User: An arginine on one helix of a YigZ family protein from Bacillota meets the acidic side chains of an 84-residue minibinder. What does the site around it favor?

The target sequence is MSADLPPGAVPAPGPDAPPAYRTVARPAEAELVIKRSRFIGAVWPVTTREEAEARIAERTALHARATHNVPAYRVGLGFLVESCSDGGEPAGTAGRPALGVLQKEDLRGVALVVTRYFGGTLLGAAGLVRAYTDAAVAAIRAAGVVEMQLCQRLDVEVPYALLGKVQYLLHAHAVHTGEPQYGASVVLPAWLPAGRARTVAGEVTEWTSGQARVDPGPYAYLPREPVGRAGA

The starting binder is SSEEEKEEKLEFIDKLMDGMDDPEDQFEDPEDILDLIDVLQYYGILNDETAAELRAAAEEAAAAGKKPTHDEVRTALKEGVERQ

This is the structural model for those sequences.
């Protein structure tokens, strides 16, 4: 069974993965009207190329009657995959501007579509570049940007007599704690910053005089400042 | 390096404008020139001071009824980068 991932977490390959990356915090969209045309930017956090392409296809189908649907994405932490298309606009006027915003803002794990409904007033090439740039920026601002930090899961098994002591220690250091698993002993799942996991494991062992068992688990990226709602 | 960064900025301008019409074509709408300046400022190709100077020059040309060619605008943008 895969480990229960905290809200917003993204699986990571291991300890040598990049320590952090930037992405959009949530799906969002924004609309601009420029010379009577509607430009609707939409962004999603995505994990894989396949997910990015699926979001883009779904969005393009939603706006199948639009004059243009201009996709861009950047995915991958080690091996970066970037893609864009002009969606029927003149070469270089739409796709590259949209992808360029993702590059300028150093965003990864992001898919973007800018949809245009032509409004009857032509835009020159410079105006198109500006419009697609502005629409991408607006969508990203609506989504918000978050930094994802590399964390490691620890599963800490303790006798019931030591449960409170170990919970206190883990709560002081963990980015996220999972639900305790009650059995003959208690298993406490926790996610810690990757650079601190070994140290905390040692502290648990010392505080429990070796009575706790600490099993290191997989790595994942968690939001450094959770994208959860202070007031939704 | 500083010289390497400058070459990248000049190349950015060339790539952006190479997708446009014939170099001898004129910018009929002065708003298009302002849009170019704004995009280049967003990407950090033009700093705020240079962008303001080039905007002022474009507005002055428009008030005088001048319609610069694409090549003239490209040259002015590149000269702005060189002055930074």
């Amino acid at each position: 069974m895969s480990a229960d991932l905290p809200p917003g977490a993204v699986p990571a390959p291991g300890p040598d993965a990049p320590p952090a990356y930037r992405t959009v915090a949530r799906p969002a969209e924004a609309e601009l009207v420029i010379k009577r045309s509607r430009f609707i930017g939409a962004v999603w956090p995505v994990t894989t190329r396949e997910e990015a392409e699926a979001r883009i296809a779904e969005r393009t189908a939603l706006h199948a009657r639009a004059t243009h649907n201009v996709p861009a994405y950047r995915v991958g932490l080690g091996f970066l995959v970037e893609s864009c298309s002009d969606g029927g606009e003149p070469a270089g006027t739409a796709g590259r501007p949209a992808l360029g915003v993702l590059q300028k803002e150093d965003l990864r794990g992001v898919a973007l579509v800018v949809t245009r409904y032509f409004g009857g007033t032509l835009l020159g090439a410079a105006g198109l570049v500006r419009a697609y740039t502005d629409a991408a920026v607006a969508a990203i601002r609506a989504a918000g940007v978050v930094e994802m930090q590399l964390c490691q899961r620890l599963d800490v098994e303790v006798p019931y007599a030591l449960l409170g002591k170990v919970q206190y220690l883990l709560h002081a250091h963990a980015v996220h704690t999972g639900e305790p698993q009650y059995g003959a002993s208690v298993v406490l799942p926790a996610w810690l910053p990757a650079g601190r996991a070994r140290t905390v494991a040692g502290e648990v062992t010392e505080w429990t005089s070796g009575q706790a068992r600490v099993d290191p688990g997989p790595y994942a990226y968690l939001p450094r400042e959770p994208v959860g709602r202070a007031g939704a | 390096s500083s010289e390497e960064e400058k070459e990248e900025k000049l190349e950015f301008i060339d790539k952006l404008m190479d997708g446009m019409d014939d170099p001898e074509d004129q910018f009929e709408d002065p708003e298009d020139i302002l849009d170019l300046i704004d995009v280049l400022q967003y990407y950090g190709i033009l700093n705020d001071e240079t962008a303001a100077e080039l905007r002022a020059a474009a507005e002055e040309a428009a008030a005088a009824g001048k319609k610069p060619t694409h090549d003239e605008v490209r040259t002015a943008l590149k000269e702005g980068v060189e002055r930074q």

Reply: That is the target's Arg130, which forms salt bridges with Asp35 and Asp38 on the binder's second helix. Nearby, binder Tyr42 and Tyr43 lie against a neighboring target helix. All structures and binding outcomes here are computed, not measured. Each variant is compared with the parent sequence, the best design so far.

User: What do M20Q and Y42W do?

Reply: The variant ranks far lower, with no reliable pose. In the parent, loop residue Met20 touches target Ala125 and Ala126, while Tyr42 lies against target Val101, Lys104, Thr133 and Val137 and hydrogen-bonds to Glu105. Glutamine is more polar than methionine, and tryptophan is bulkier than tyrosine and lacks its hydroxyl. Either could be responsible.

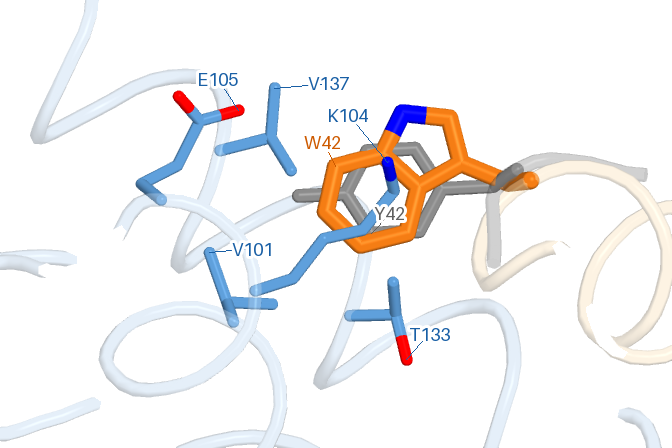
Y42W near target Val101, Lys104, Glu105, Thr133 and Val137, with the old side chain gray, the new one orange and target residues blue. In every panel, a dashed line is a polar contact in that particular model; only those that persist from model to model count as bonds in the text.

User: And D35E with L36F, in the second helix?

Reply: Computed binding drops sharply, and the binder cannot be placed with confidence. Asp35 sits against target Gly127 and pairs with Arg130, and Leu36 touches target Ala126. Both replacements are larger, so crowding is plausible, even though glutamate keeps the charge.

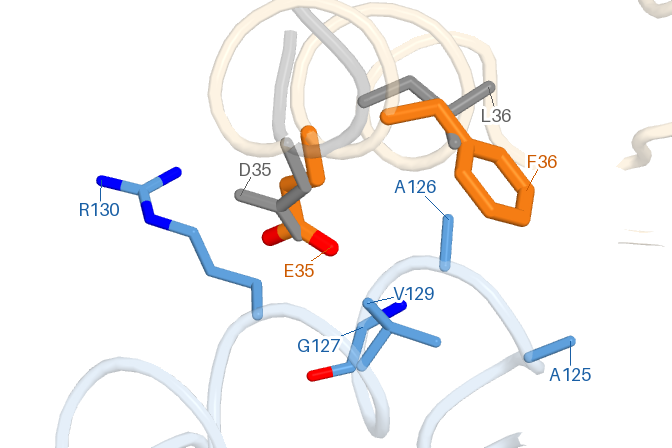
D35E and L36F beside target Ala126, Gly127 and Arg130.

User: How about D21P and Y43F?

Reply: This pair ranks higher and enters the parent sequence. Loop position 21 has no lasting target contact either way. Tyr43 touches target Gly100 and Lys104 and hydrogen-bonds to the Val101 backbone. Phe43 gives up that bond but nestles against Gly100, Val101, Lys104 and Thr133. A nonpolar ring may suit this surface better, though the proline could also contribute.

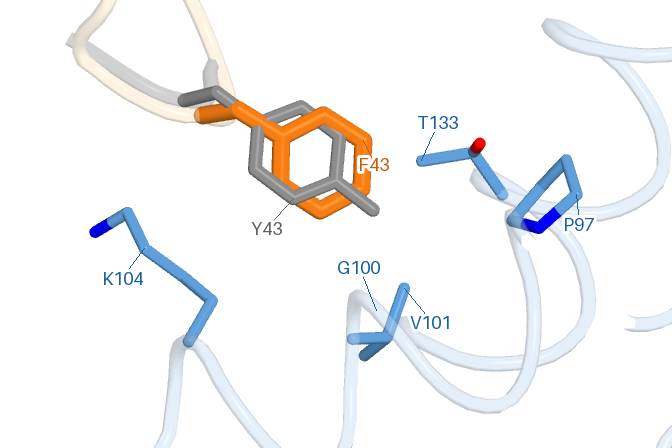
Y43F among target Gly100, Val101, Lys104 and Thr133.

User: What happens with D29E?

Reply: Computed binding is about the same, so the parent stays. Asp29, in a binder loop, forms a salt bridge with target Lys35, which Glu29 does not maintain. That pairing appears dispensable.

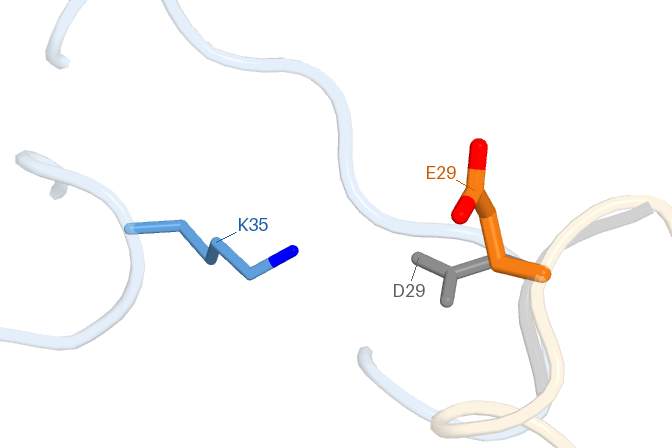
D29E near target Lys35.

User: What about E8K, L10K, Q26P and Q41N?

Reply: Together they are predicted to strengthen binding, and all are carried forward. Positions 8 and 10 are in the first helix, 26 in a loop and 41 in the second helix. None holds a steady target contact before or after, and binder Leu36 loses touch with target Ala126, so the contacts do not explain the gain.

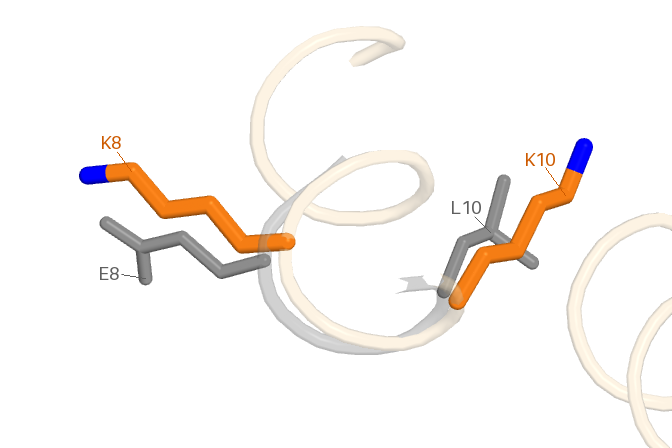
E8K and L10K, with no target residue close enough to draw.

User: And S1M, at the amino terminus?

Reply: The ranking hardly moves, and Ser1 stays. Neither serine nor methionine engages the target there.

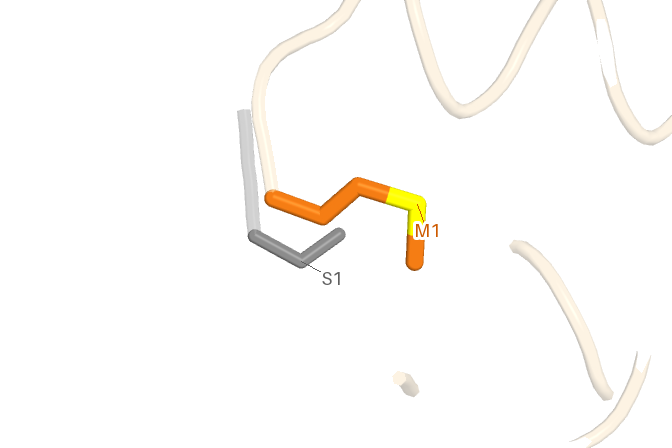
S1M, with no target residue close enough to draw.

User: How do L16K and F43Y fare?

Reply: They rank lower and are dropped. Leu16, in the first helix, rests against target Val129, which Lys16 only grazes. Tyr43 keeps target Gly100 and Lys104 but loses Val101 and Thr133, while binder Asp35 picks up target Gly127. Both substitutions add polarity where there is nonpolar packing, a likely cost that cannot be divided between them.

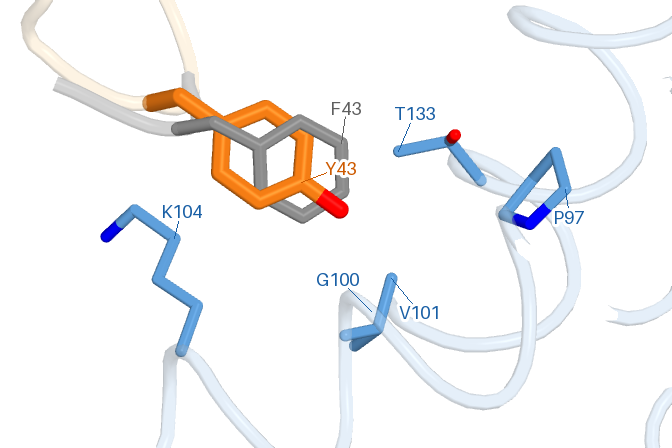
F43Y beside target Gly100, Val101, Lys104 and Thr133.

User: What about L16Y, D29K, V39N and F43R?

Reply: These are predicted to weaken binding greatly, leaving no trustworthy pose. Leu16 and second-helix Val39 both touch target Val129, and Val39 also meets Arg130. Tyrosine adds bulk there and asparagine adds polarity. Lys29 puts a positive charge where aspartate pairs with target Lys35, and Arg43 replaces the ring beside target Lys104 with another positive charge. Any of these might hurt.

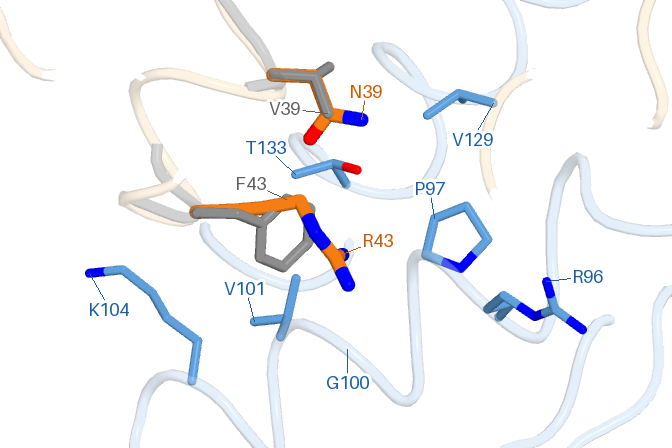
F43R and V39N, laid onto the parent's pose, near target Arg96, Val101, Lys104, Val129 and Thr133.

User: What does E11A do in the first helix?

Reply: It leaves computed binding essentially unchanged and is not kept. Neither side chain makes a steady target contact, although binder Asp35 gains one with target Gly127.

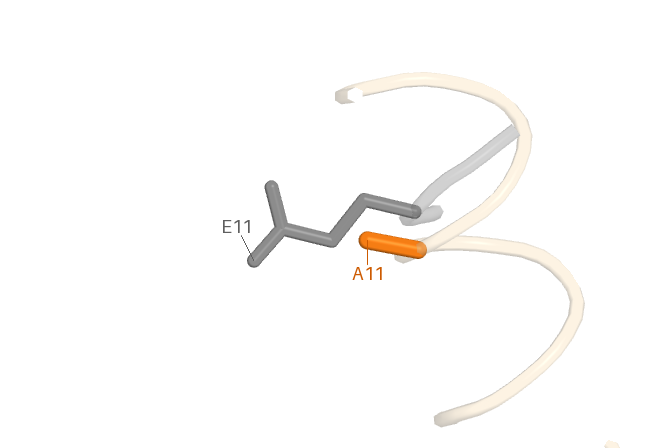
E11A, with no target residue close enough to draw.

User: And K9L, G19P, E59K and H70Y?

Reply: Computed binding goes up, and this variant becomes the parent. Gly19, in a binder loop, only brushes target Ala91, whereas Pro19 lies against Gly92 and Thr93 in the same target loop. Proline offers a nonpolar ring and a stiffer backbone, which may help. Positions 9, 59 and 70, in the first, third and fourth helices, make no steady target contacts, but their share of the gain is unknown.

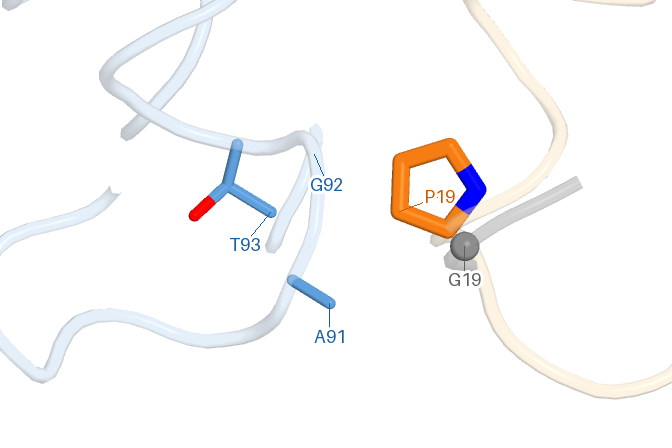
G19P beside target Ala91, Gly92 and Thr93.

User: How about S2T with M20L?

Reply: That variant ranks much lower. Position 2, near the amino terminus, stays clear of the target. Met20 spans target Ala125 and Ala126, but Leu20 reaches only Ala125, and binder Pro19 loses target Thr93. Methionine's long, flexible chain may fit where branched leucine cannot, though M20L is not tested alone.

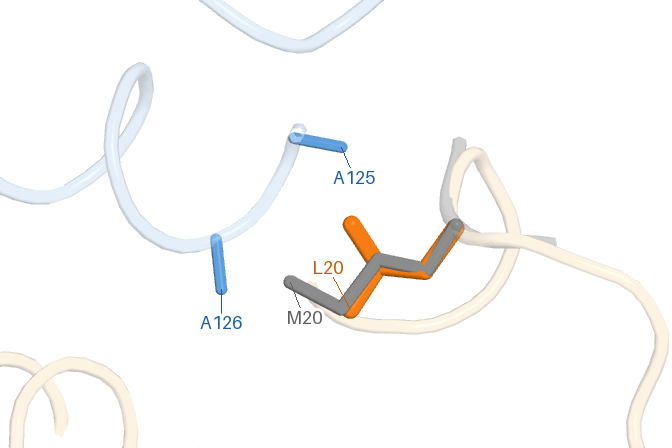
M20L next to target Ala125 and Ala126.

User: What does the loop substitution D25A do?

Reply: Computed binding goes down, so Asp25 stays. Neither residue has a steady target contact to account for this. The aspartate may help shape the binder's loop.

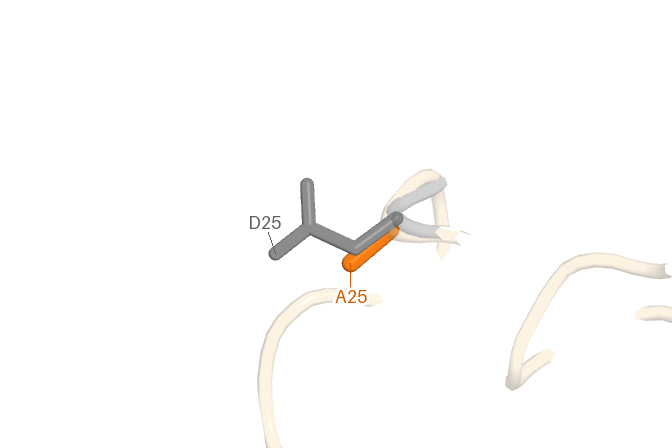
D25A, with no target residue close enough to draw.

User: And K8E, D35N, Y42A and F43Y?

Reply: The ranking falls a long way, and no dependable pose emerges. Lys8 has no steady target contact, but Asn35 lacks the charge that pairs with target Arg130. Ala42 removes the ring against target Val101 and Val137 and the hydroxyl that reaches Glu105, while Tyr43 makes the adjacent ring more polar. Their separate costs are unknown.

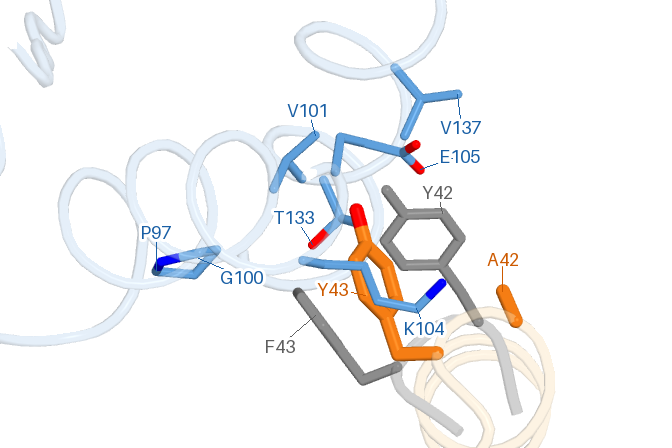
F43Y and Y42A, laid onto the parent's pose, near target Val101, Lys104, Glu105, Thr133 and Val137.

User: What about D38Y, in the second helix?

Reply: It ranks about level with the parent, which is retained. Tyr38 still lies against target Arg130 but trades the salt bridge for a hydrogen bond to target Asp134. Binder Asp35 gains contact with target Ala126 and Gly127, while binder Asp32 loses Ala126. These exchanges may roughly cancel.

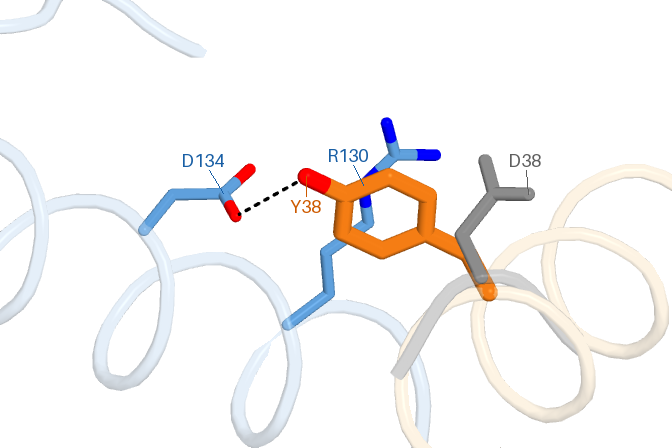
D38Y beside target Arg130 and Asp134.

User: What does L77F do in the fourth helix?

Reply: It is predicted to strengthen binding and is kept. Neither residue engages the target, but binder Leu36 regains contact with target Ala126. The larger ring may adjust the binder's internal packing, an indirect effect.

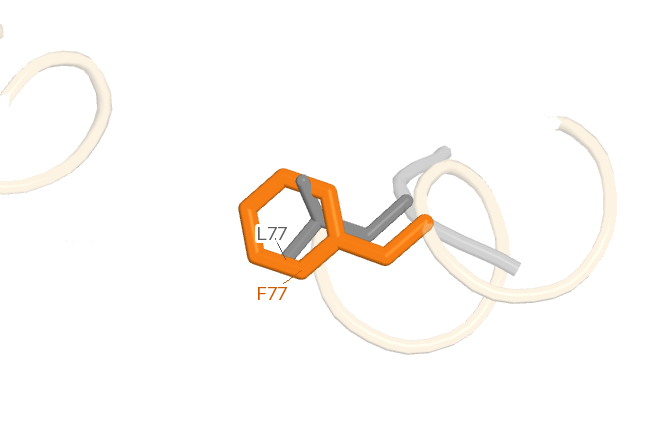
L77F, with no target residue close enough to draw.

User: Which design is best overall?

Reply: The L77F variant, which ranks far higher than the start and has a confidently predicted interface. It also carries E8K, K9L, L10K, G19P, D21P, Q26P, Q41N, Y43F, E59K and H70Y.

Its sequence is SSEEEKEKLKEFIDKLMDPMPDPEDPFEDPEDILDLIDVLNYFGILNDETAAELRAAAKEAAAAGKKPTYDEVRTAFKEGVERQ

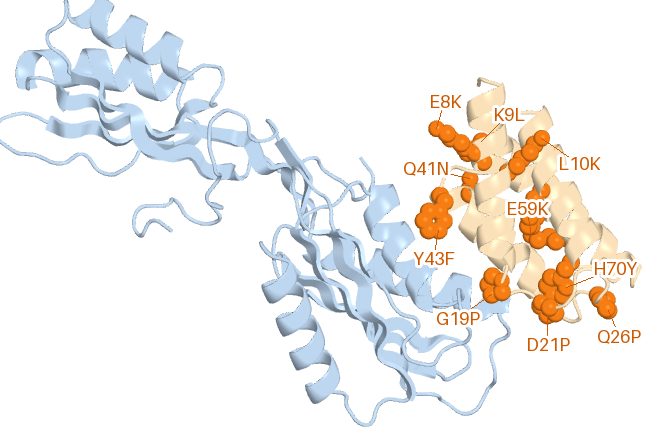
The final complex, with the target pale blue, the binder pale orange and side chains that differ from the start as orange spheres.

User: So what does this target want from a binder?

Reply: The predictions favor a second helix with aspartate at 35 to pair with target Arg130, tyrosine at 42 to cover Val101 and reach Glu105, and phenylalanine at 43 against Gly100, Val101, Lys104 and Thr133. Binder position 38 accepts aspartate or tyrosine, and a salt bridge to target Lys35 seems optional.

Around these, they favor nonpolar binder side chains: Leu16 and Val39 against target Val129, Met20 and Leu36 at Ala126, and Pro19 against Gly92 and Thr93. Binder Asp25 and Phe77 are favored without steady target contact.

Variants that add polarity at binder positions 16, 39 or 43, enlarge 36, or replace Met20, Asp35 or Tyr42 all rank lower. Those substitutions come in groups, so the predictions argue for avoiding them without showing which costs most.